The binder covers a largely helical patch on an antibiotic biosynthesis monooxygenase from Actinomycetota, along with the adjoining loop and the start of a strand. Methionine, leucine and proline side chains make much of this surface nonpolar, with a few charged residues among them.

The target's sequence is: MLVVIARVKALPEKADELAGLLAPLAAASRGDQGCRSYEFYRDVEDPTLFCSVETWDSRADLDAHMGQSHTTDALGRLPGMVAGAPTIHAHEVSASTQVA

The starting design, a minibinder of 77 residues, is: SKREKEIEKILESFPEGRELLKEIKKFPPKERRSIFKFLDSLLQSNPEFKRKVLSGDPLARKWFKEVPEIYINLKRQ

The predicted pose of the binder on its target:
Amino acid sequence: MLVVIARVKALPEKADELAGLLAPLAAASRGDQGCRSYEFYRDVEDPTLFCSVETWDSRADLDAHMGQSHTTDALGRLPGMVAGAPTIHAHEVSASTQVA
Amino acid sequence: SKREKEIEKILESFPEGRELLKEIKKFPPKERRSIFKFLDSLLQSNPEFKRKVLSGDPLARKWFKEVPEIYINLKRQ
């Protein structure tokens, strides 16, 4: 199982436009094979900062997701909206336990 | 393939693209085909972005290198 965290920072005047791009991406991504969860969050201290928290069954499923049209469309629309390319980290996890 | 040759031609047309092509060529053939498929999907789903890359827009060309690097780095993990 993979936990994926992606971070991207909007240009100040583009933050709402970026949110409008990322919300449909999250919705479509939840339908991808092996996606267990996919949400974008907006930072409470810096409203230009966006973070996804995603869970995937396998690395192969994440790789396939990166090639989906909803993913590549969103990535191609980021120029002009963001301060830099997104950073994406995948964390291999052996277990997940609810503690609260 | 014809699509792969088209992508290579685009990449060879500017310095950032040539750098990306060097990195792609380090992968085994299966992974290279996967990376080229990603690049093709990126351009086909984003006609305005494709137009800007082809016309020489500096930001678009920078992004055409950097966005695929996200995909490439995921394959290395």

All structures and binding outcomes here are computational estimates, and none has been measured.

In the starting model, the binder's third helix lays F38, L42 and S45 against the target's helical stretch from M66 to L75. Its fourth helix reaches target P79, and its fifth runs from that loop toward target R59 and D63. Each candidate is made from, and compared with, the parent sequence, meaning the best design so far.

The predicted outcome of S45→A is no real change in binding. In the third helix, serine hydrogen-bonds to target T72 and rests against D73, while alanine keeps only the D73 contact, which suggests the bond is worth little. Elsewhere, target R59 trades its hydrogen bond with the binder's L74 backbone for one with Q77. The parent sequence stays as it is.

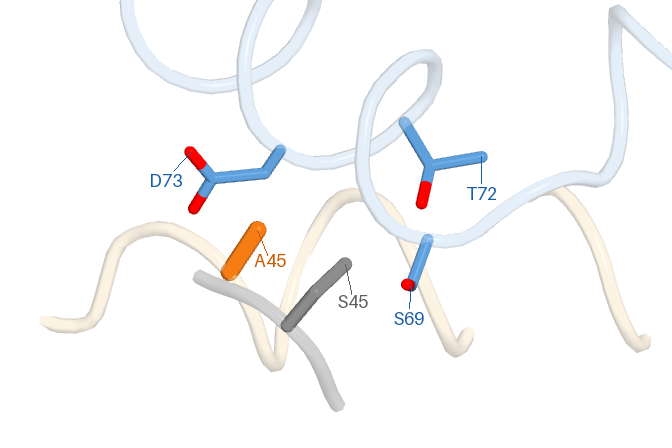
S45→A, with the old side chain in gray, the new one in orange and target S69, T72 and D73 in blue. Only one of the repeated predictions is pictured each time, with dashes for its possible hydrogen bonds; the text goes by what most predictions agree on, which may be fewer bonds.

L59→Y + E66→R weakens modelled binding. Both sit in the fifth helix, where L59 leans on target P79 and E66 only grazes target A85. The candidate cannot be placed on the target with confidence. The bulkier ring, the charge reversal or both could be responsible.

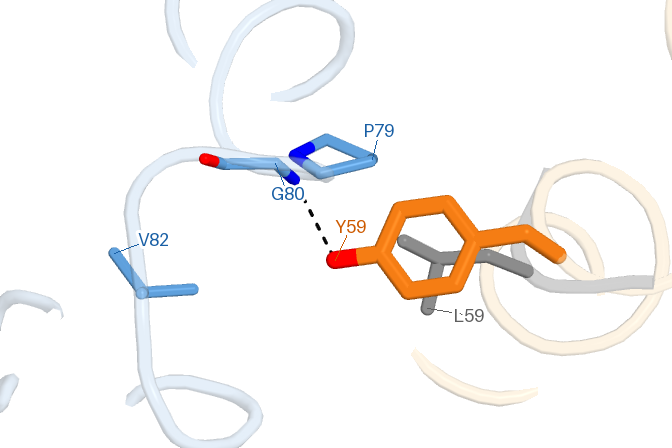
L59→Y beside target P79, G80 and V82.

F38→S + L74→N is predicted to reduce affinity relative to the parent sequence. Binder F38 covers target M66, T72 and L75, while L74, near the end of the fifth helix, touches M66 and hydrogen-bonds through its backbone to target R59. No reliable pose emerges with the polar replacements. Both remove nonpolar cover from M66, a plausible cause, though their effects cannot be separated.

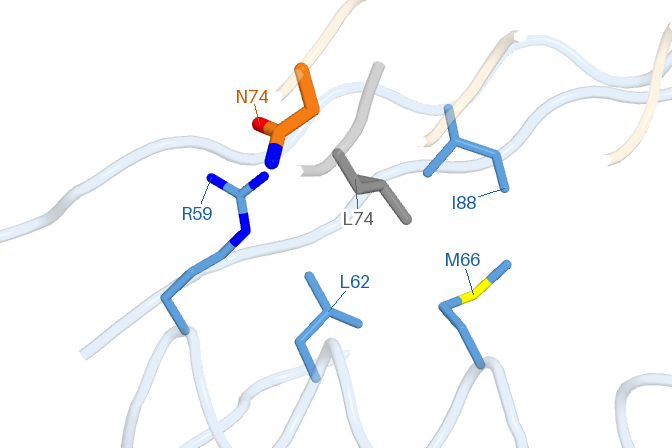
L74→N, laid onto the parent's pose, with target R59, L62, M66 and I88.

What L42→A does to computed binding is reduce it. This third-helix leucine lies against target T72, and with alanine the binder's placement becomes uncertain. A methyl group is probably too short to fill the same space.

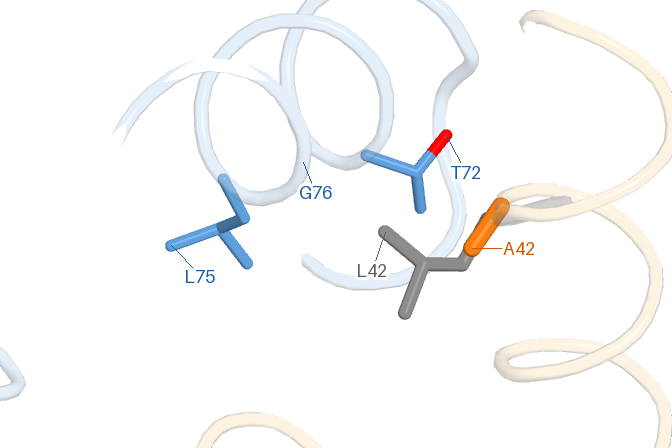
L42→A, overlaid on the parent's pose, near target T72, L75 and G76.

If the binder takes on L42→I + L74→K, its engagement is expected to be impaired. The leucines meet target T72 and M66 respectively, and the candidate gives no trustworthy complex. Isoleucine branches closer to the helix backbone, and lysine brings a positive charge near target R59. Either could be the difficulty.

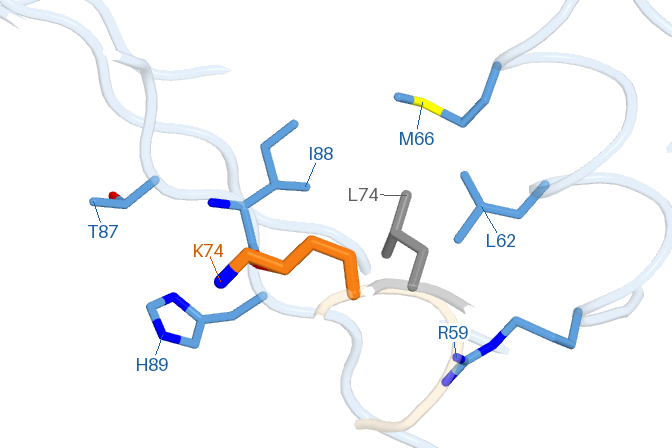
L74→K with target R59, L62, M66 and the segment from T87 to H89.

The modelled outcome of N46→M is a loss of binding strength. From the loop after the third helix, N46 hydrogen-bonds to the backbone of target T72 and sits against G76. Methionine cannot donate that bond, which may be why the candidate finds no convincing pose.

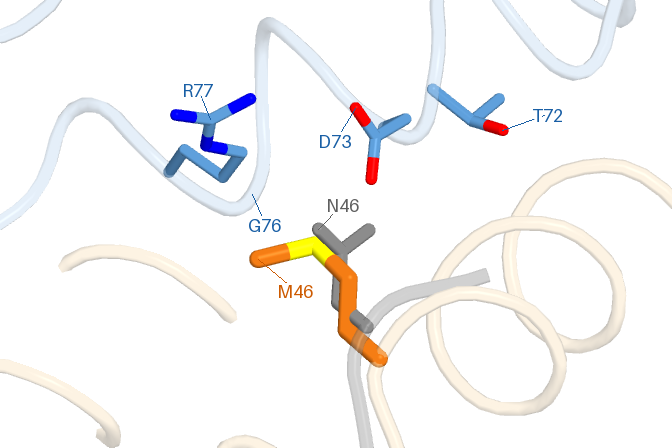
N46→M, placed on the parent's pose, with target T72, D73, G76 and R77.

L74→P weakens predicted binding. Leucine offers its side chain to target M66 and its backbone to R59, and with proline there is no dependable arrangement to inspect. Proline lacks the amide hydrogen a helix uses, so it may distort the end of the fifth helix and disturb both interactions.

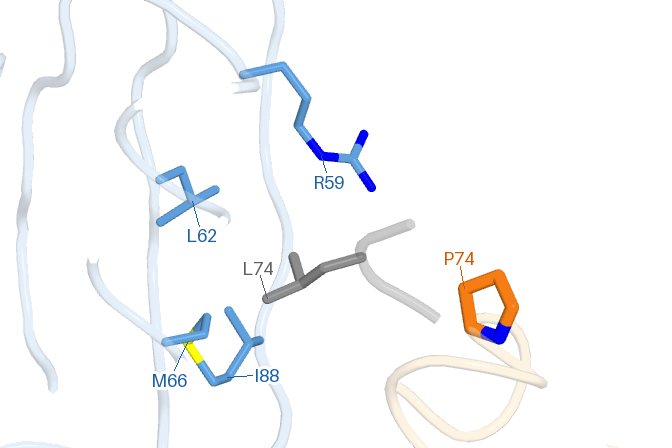
L74→P, superposed on the parent's pose, among target R59, L62, M66 and I88.

F49→Q, compared with the parent sequence, is predicted to enhance affinity. In the fourth helix, phenylalanine and glutamine both rest on target P79, so that contact does not require an aromatic ring. The contacts do not explain the gain. The mutation is carried forward.

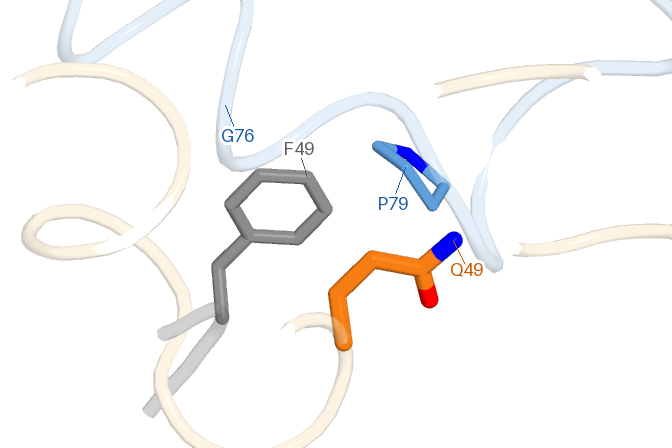
F49→Q next to target G76 and P79.

What S45→R does to modelled binding is reduce it sharply. In the current parent sequence, S45 lies against target D73, no longer bonded to T72. Arginine could in principle pair with that aspartate, but the candidate has no well-defined pose. The helix probably passes too close to the target for so long a side chain.

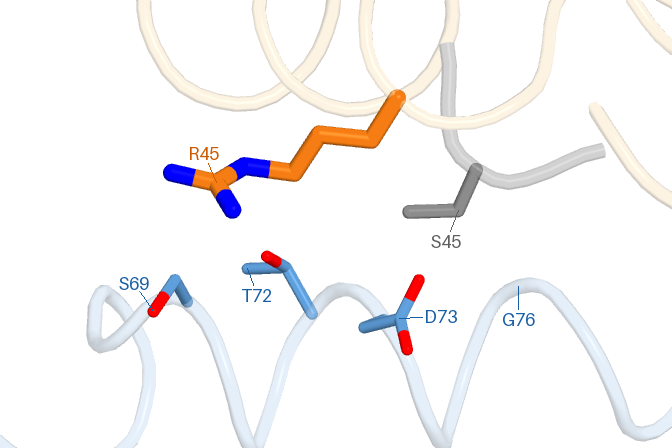
S45→R facing target S69, T72, D73 and G76.

With L74→D, engagement is predicted to be impaired. Binder L74 now nestles against target L62 and M66, and aspartate leaves the complex unresolved. Although target R59 is nearby, putting a carboxylate against these nonpolar side chains likely costs more than any attraction returns.

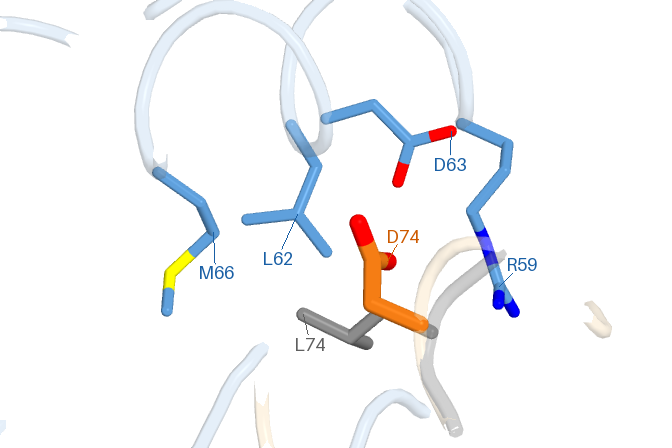
L74→D, laid onto the parent's pose, with target R59, L62, D63 and M66.

The computed outcome of W63→Y is a gain in binding. From the fifth helix, tryptophan spreads over target L78, P79, V82, G84, A85 and P86. Tyrosine keeps L78, P79 and A85 and adds a hydrogen bond to the backbone of target L75. A ring with a well-placed hydroxyl seems to be worth more here than broader coverage. Y63 joins Q49 in the parent sequence.

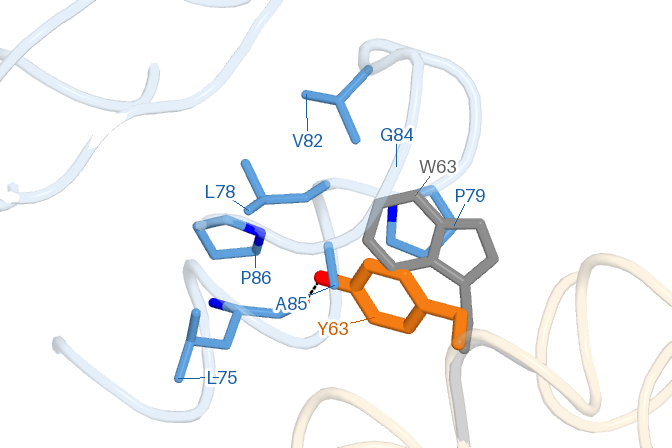
W63→Y against target L75, L78, P79, V82, G84, A85 and P86.

S41→Y greatly weakens predicted binding. The small serine in the third helix touches target T72, and with tyrosine the binder cannot be confidently positioned. A large ring at such a close approach probably pushes the surfaces apart.

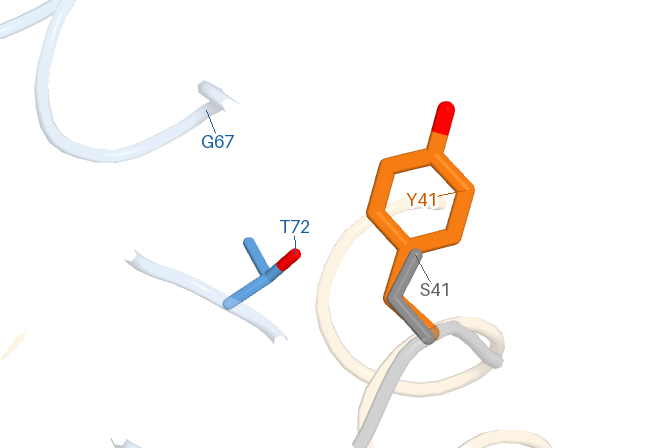
S41→Y near target G67 and T72.

E66→K is predicted to reduce affinity by a wide margin. Binder E66 merely brushes target A85, and the lysine candidate has no reliable pose, so direct contacts do not account for the loss. Arginine here was also part of a losing pair. One possibility is that the negative charge helps stabilize a binder rich in lysine and arginine.

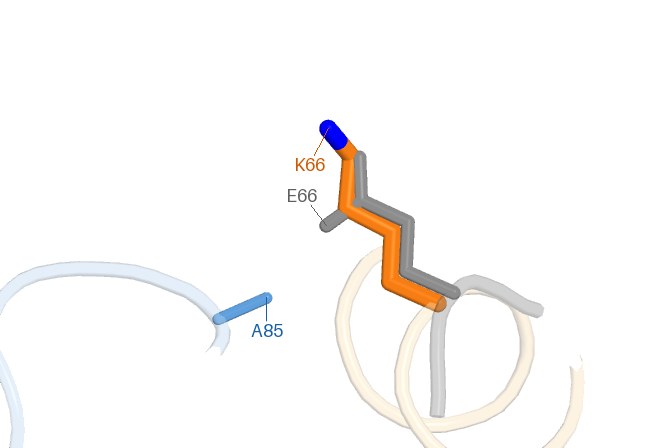
E66→K beside target A85.

What S45→A does to predicted binding, relative to the present parent sequence, is improve it. Serine and alanine both lie against target D73 and G76. The same mutation was neutral in the starting design, where serine had a hydrogen bond to target T72 to give up. With that bond already gone, alanine's preference for helices and its easier burial may now count as a net benefit. A45 is kept alongside Q49 and Y63.

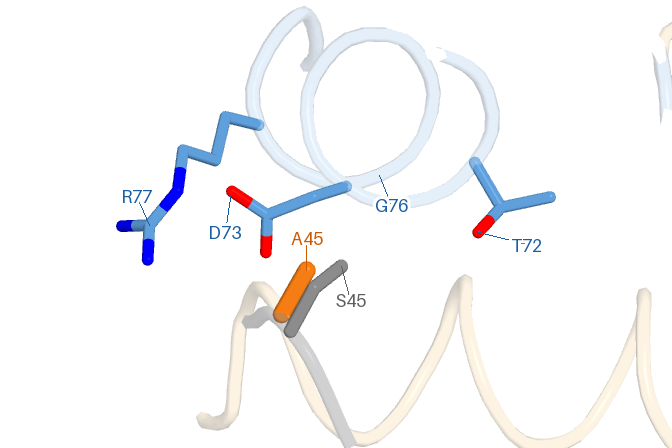
S45→A with target T72, D73, G76 and R77.

If the binder takes on Y63→R + I70→V, its engagement is expected to be badly impaired. Y63 supplies the bond to the target's L75 backbone and a ring against L78, P79, G84 and A85, while I70, further along the fifth helix, reaches target I88. No credible complex emerges. Losing the ring is an obvious suspect, but the shorter valine may contribute too.

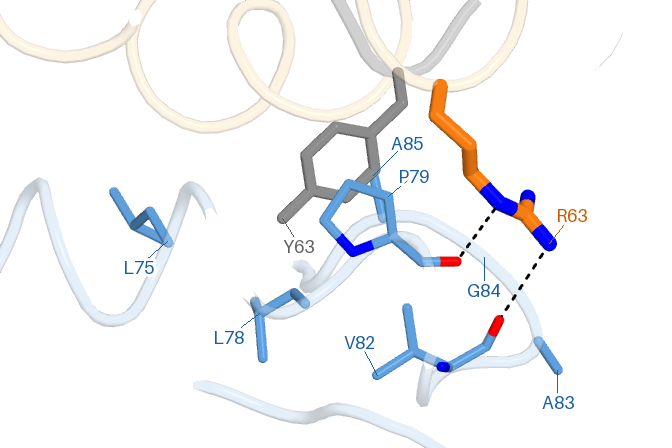
Y63→R among target L75, L78, P79 and V82 to A85.

The predicted outcome of F38→I is a large loss of binding. Phenylalanine spans target M66, T72 and L75, whereas isoleucine reaches only T72. Binder V67 also comes away from target A85, and binder Q77 from target R59, although binder K75 gains contact with target D63. Nonpolar character alone seems insufficient without the ring's reach.

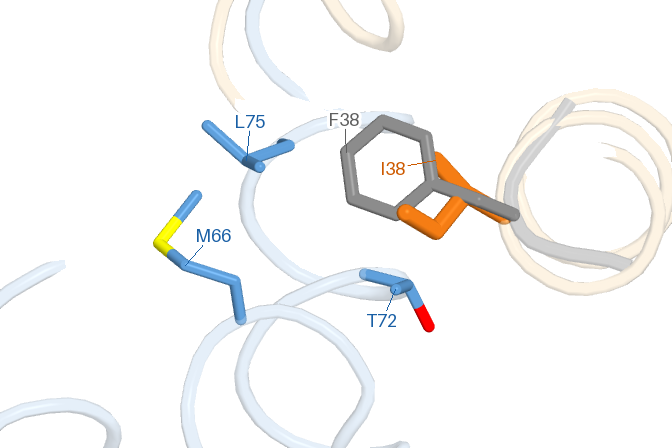
F38→I against target M66, T72 and L75.

A45→W severely weakens modelled binding. Alanine fits closely against target D73 and G76, and tryptophan leaves the binder without a settled placement. Taken with the arginine result, this points to a limit on size at this position.

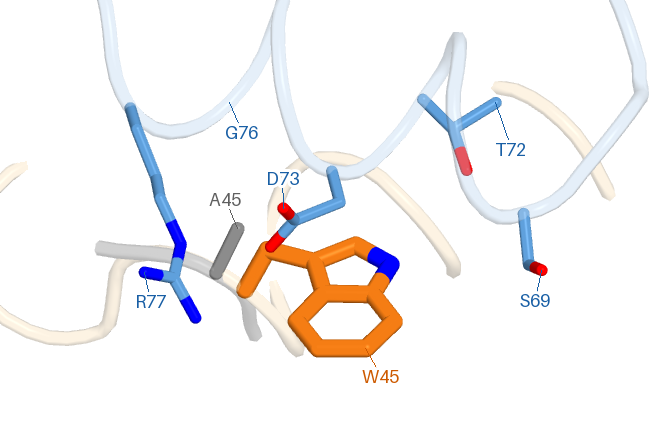
A45→W with target S69, T72, D73, G76 and R77.

V67→Y, compared with the parent sequence, is predicted to reduce affinity steeply. This fifth-helix valine tucks against target L75 and A85, and the tyrosine candidate yields no dependable pose. With binder Y63 just one turn away, there is probably no room for another ring.

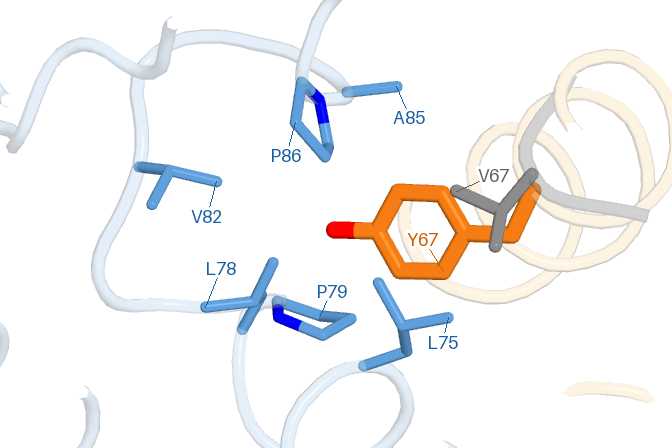
V67→Y near target L75, L78, P79, V82, A85 and P86.

What S34→K + Q49→F does to computed binding is improve it. Position 34, in the third helix, has no lasting contact with the target as either residue, and position 49 rests on target P79 before and after. Binder L74 loses its contact with target M66. None of this explains the gain, and neither mutation can be credited alone, particularly as the opposite change at 49 was favored earlier. Both are carried forward.

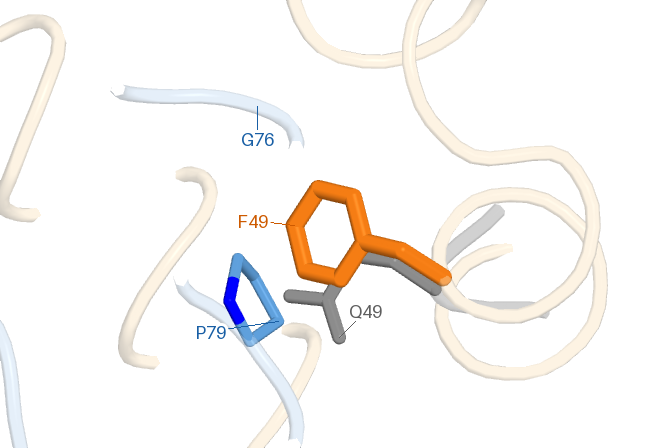
Q49→F beside target G76 and P79.

That candidate is the best design overall, and it is predicted to bind far better than the start. Since position 49 has returned to phenylalanine, its net changes are S34→K + S45→A + W63→Y.

Its sequence is: SKREKEIEKILESFPEGRELLKEIKKFPPKERRKIFKFLDSLLQANPEFKRKVLSGDPLARKYFKEVPEIYINLKRQ

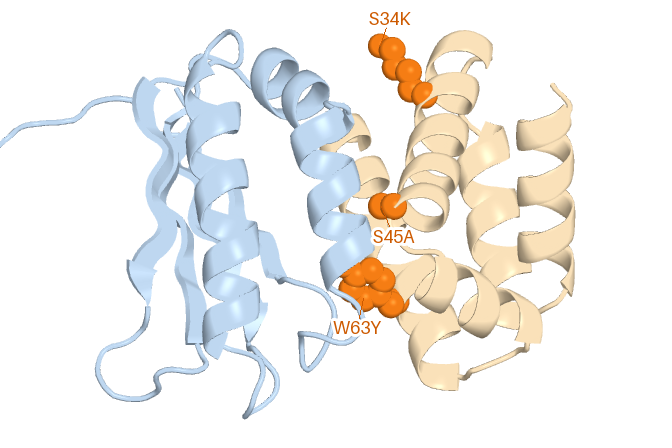
The whole final complex, with the target in pale blue, the binder in pale orange and the side chains that differ from the start as orange spheres.

Against this target, the predictions favor a closely fitted nonpolar face with hydrogen bonds to exposed backbone. Binder position 38 wants a ring broad enough to span target M66, T72 and L75. Position 63 does best with tyrosine, which covers the loop around target P79 while bonding to the backbone of L75. Binder N46 also bonds to target backbone, at G76 in the final model. Around these sit the binder's aliphatic L42, V67, I70 and L74, though I70 was changed only as part of a pair. Binder Y71 on target M66 and the salt bridge from binder K75 to target D63 belong to the modelled interface but were never varied.

Where the third helix runs close to the target, the predictions favor small residues, serine at 41 and alanine at 45, while position 49 can meet target P79 with either glutamine or phenylalanine. They argue against bulk at binder positions 41, 45 and 67, against shortening 42 or removing the ring at 38, against methionine at 46, against a positive charge at 66, and against aspartate or proline at 74.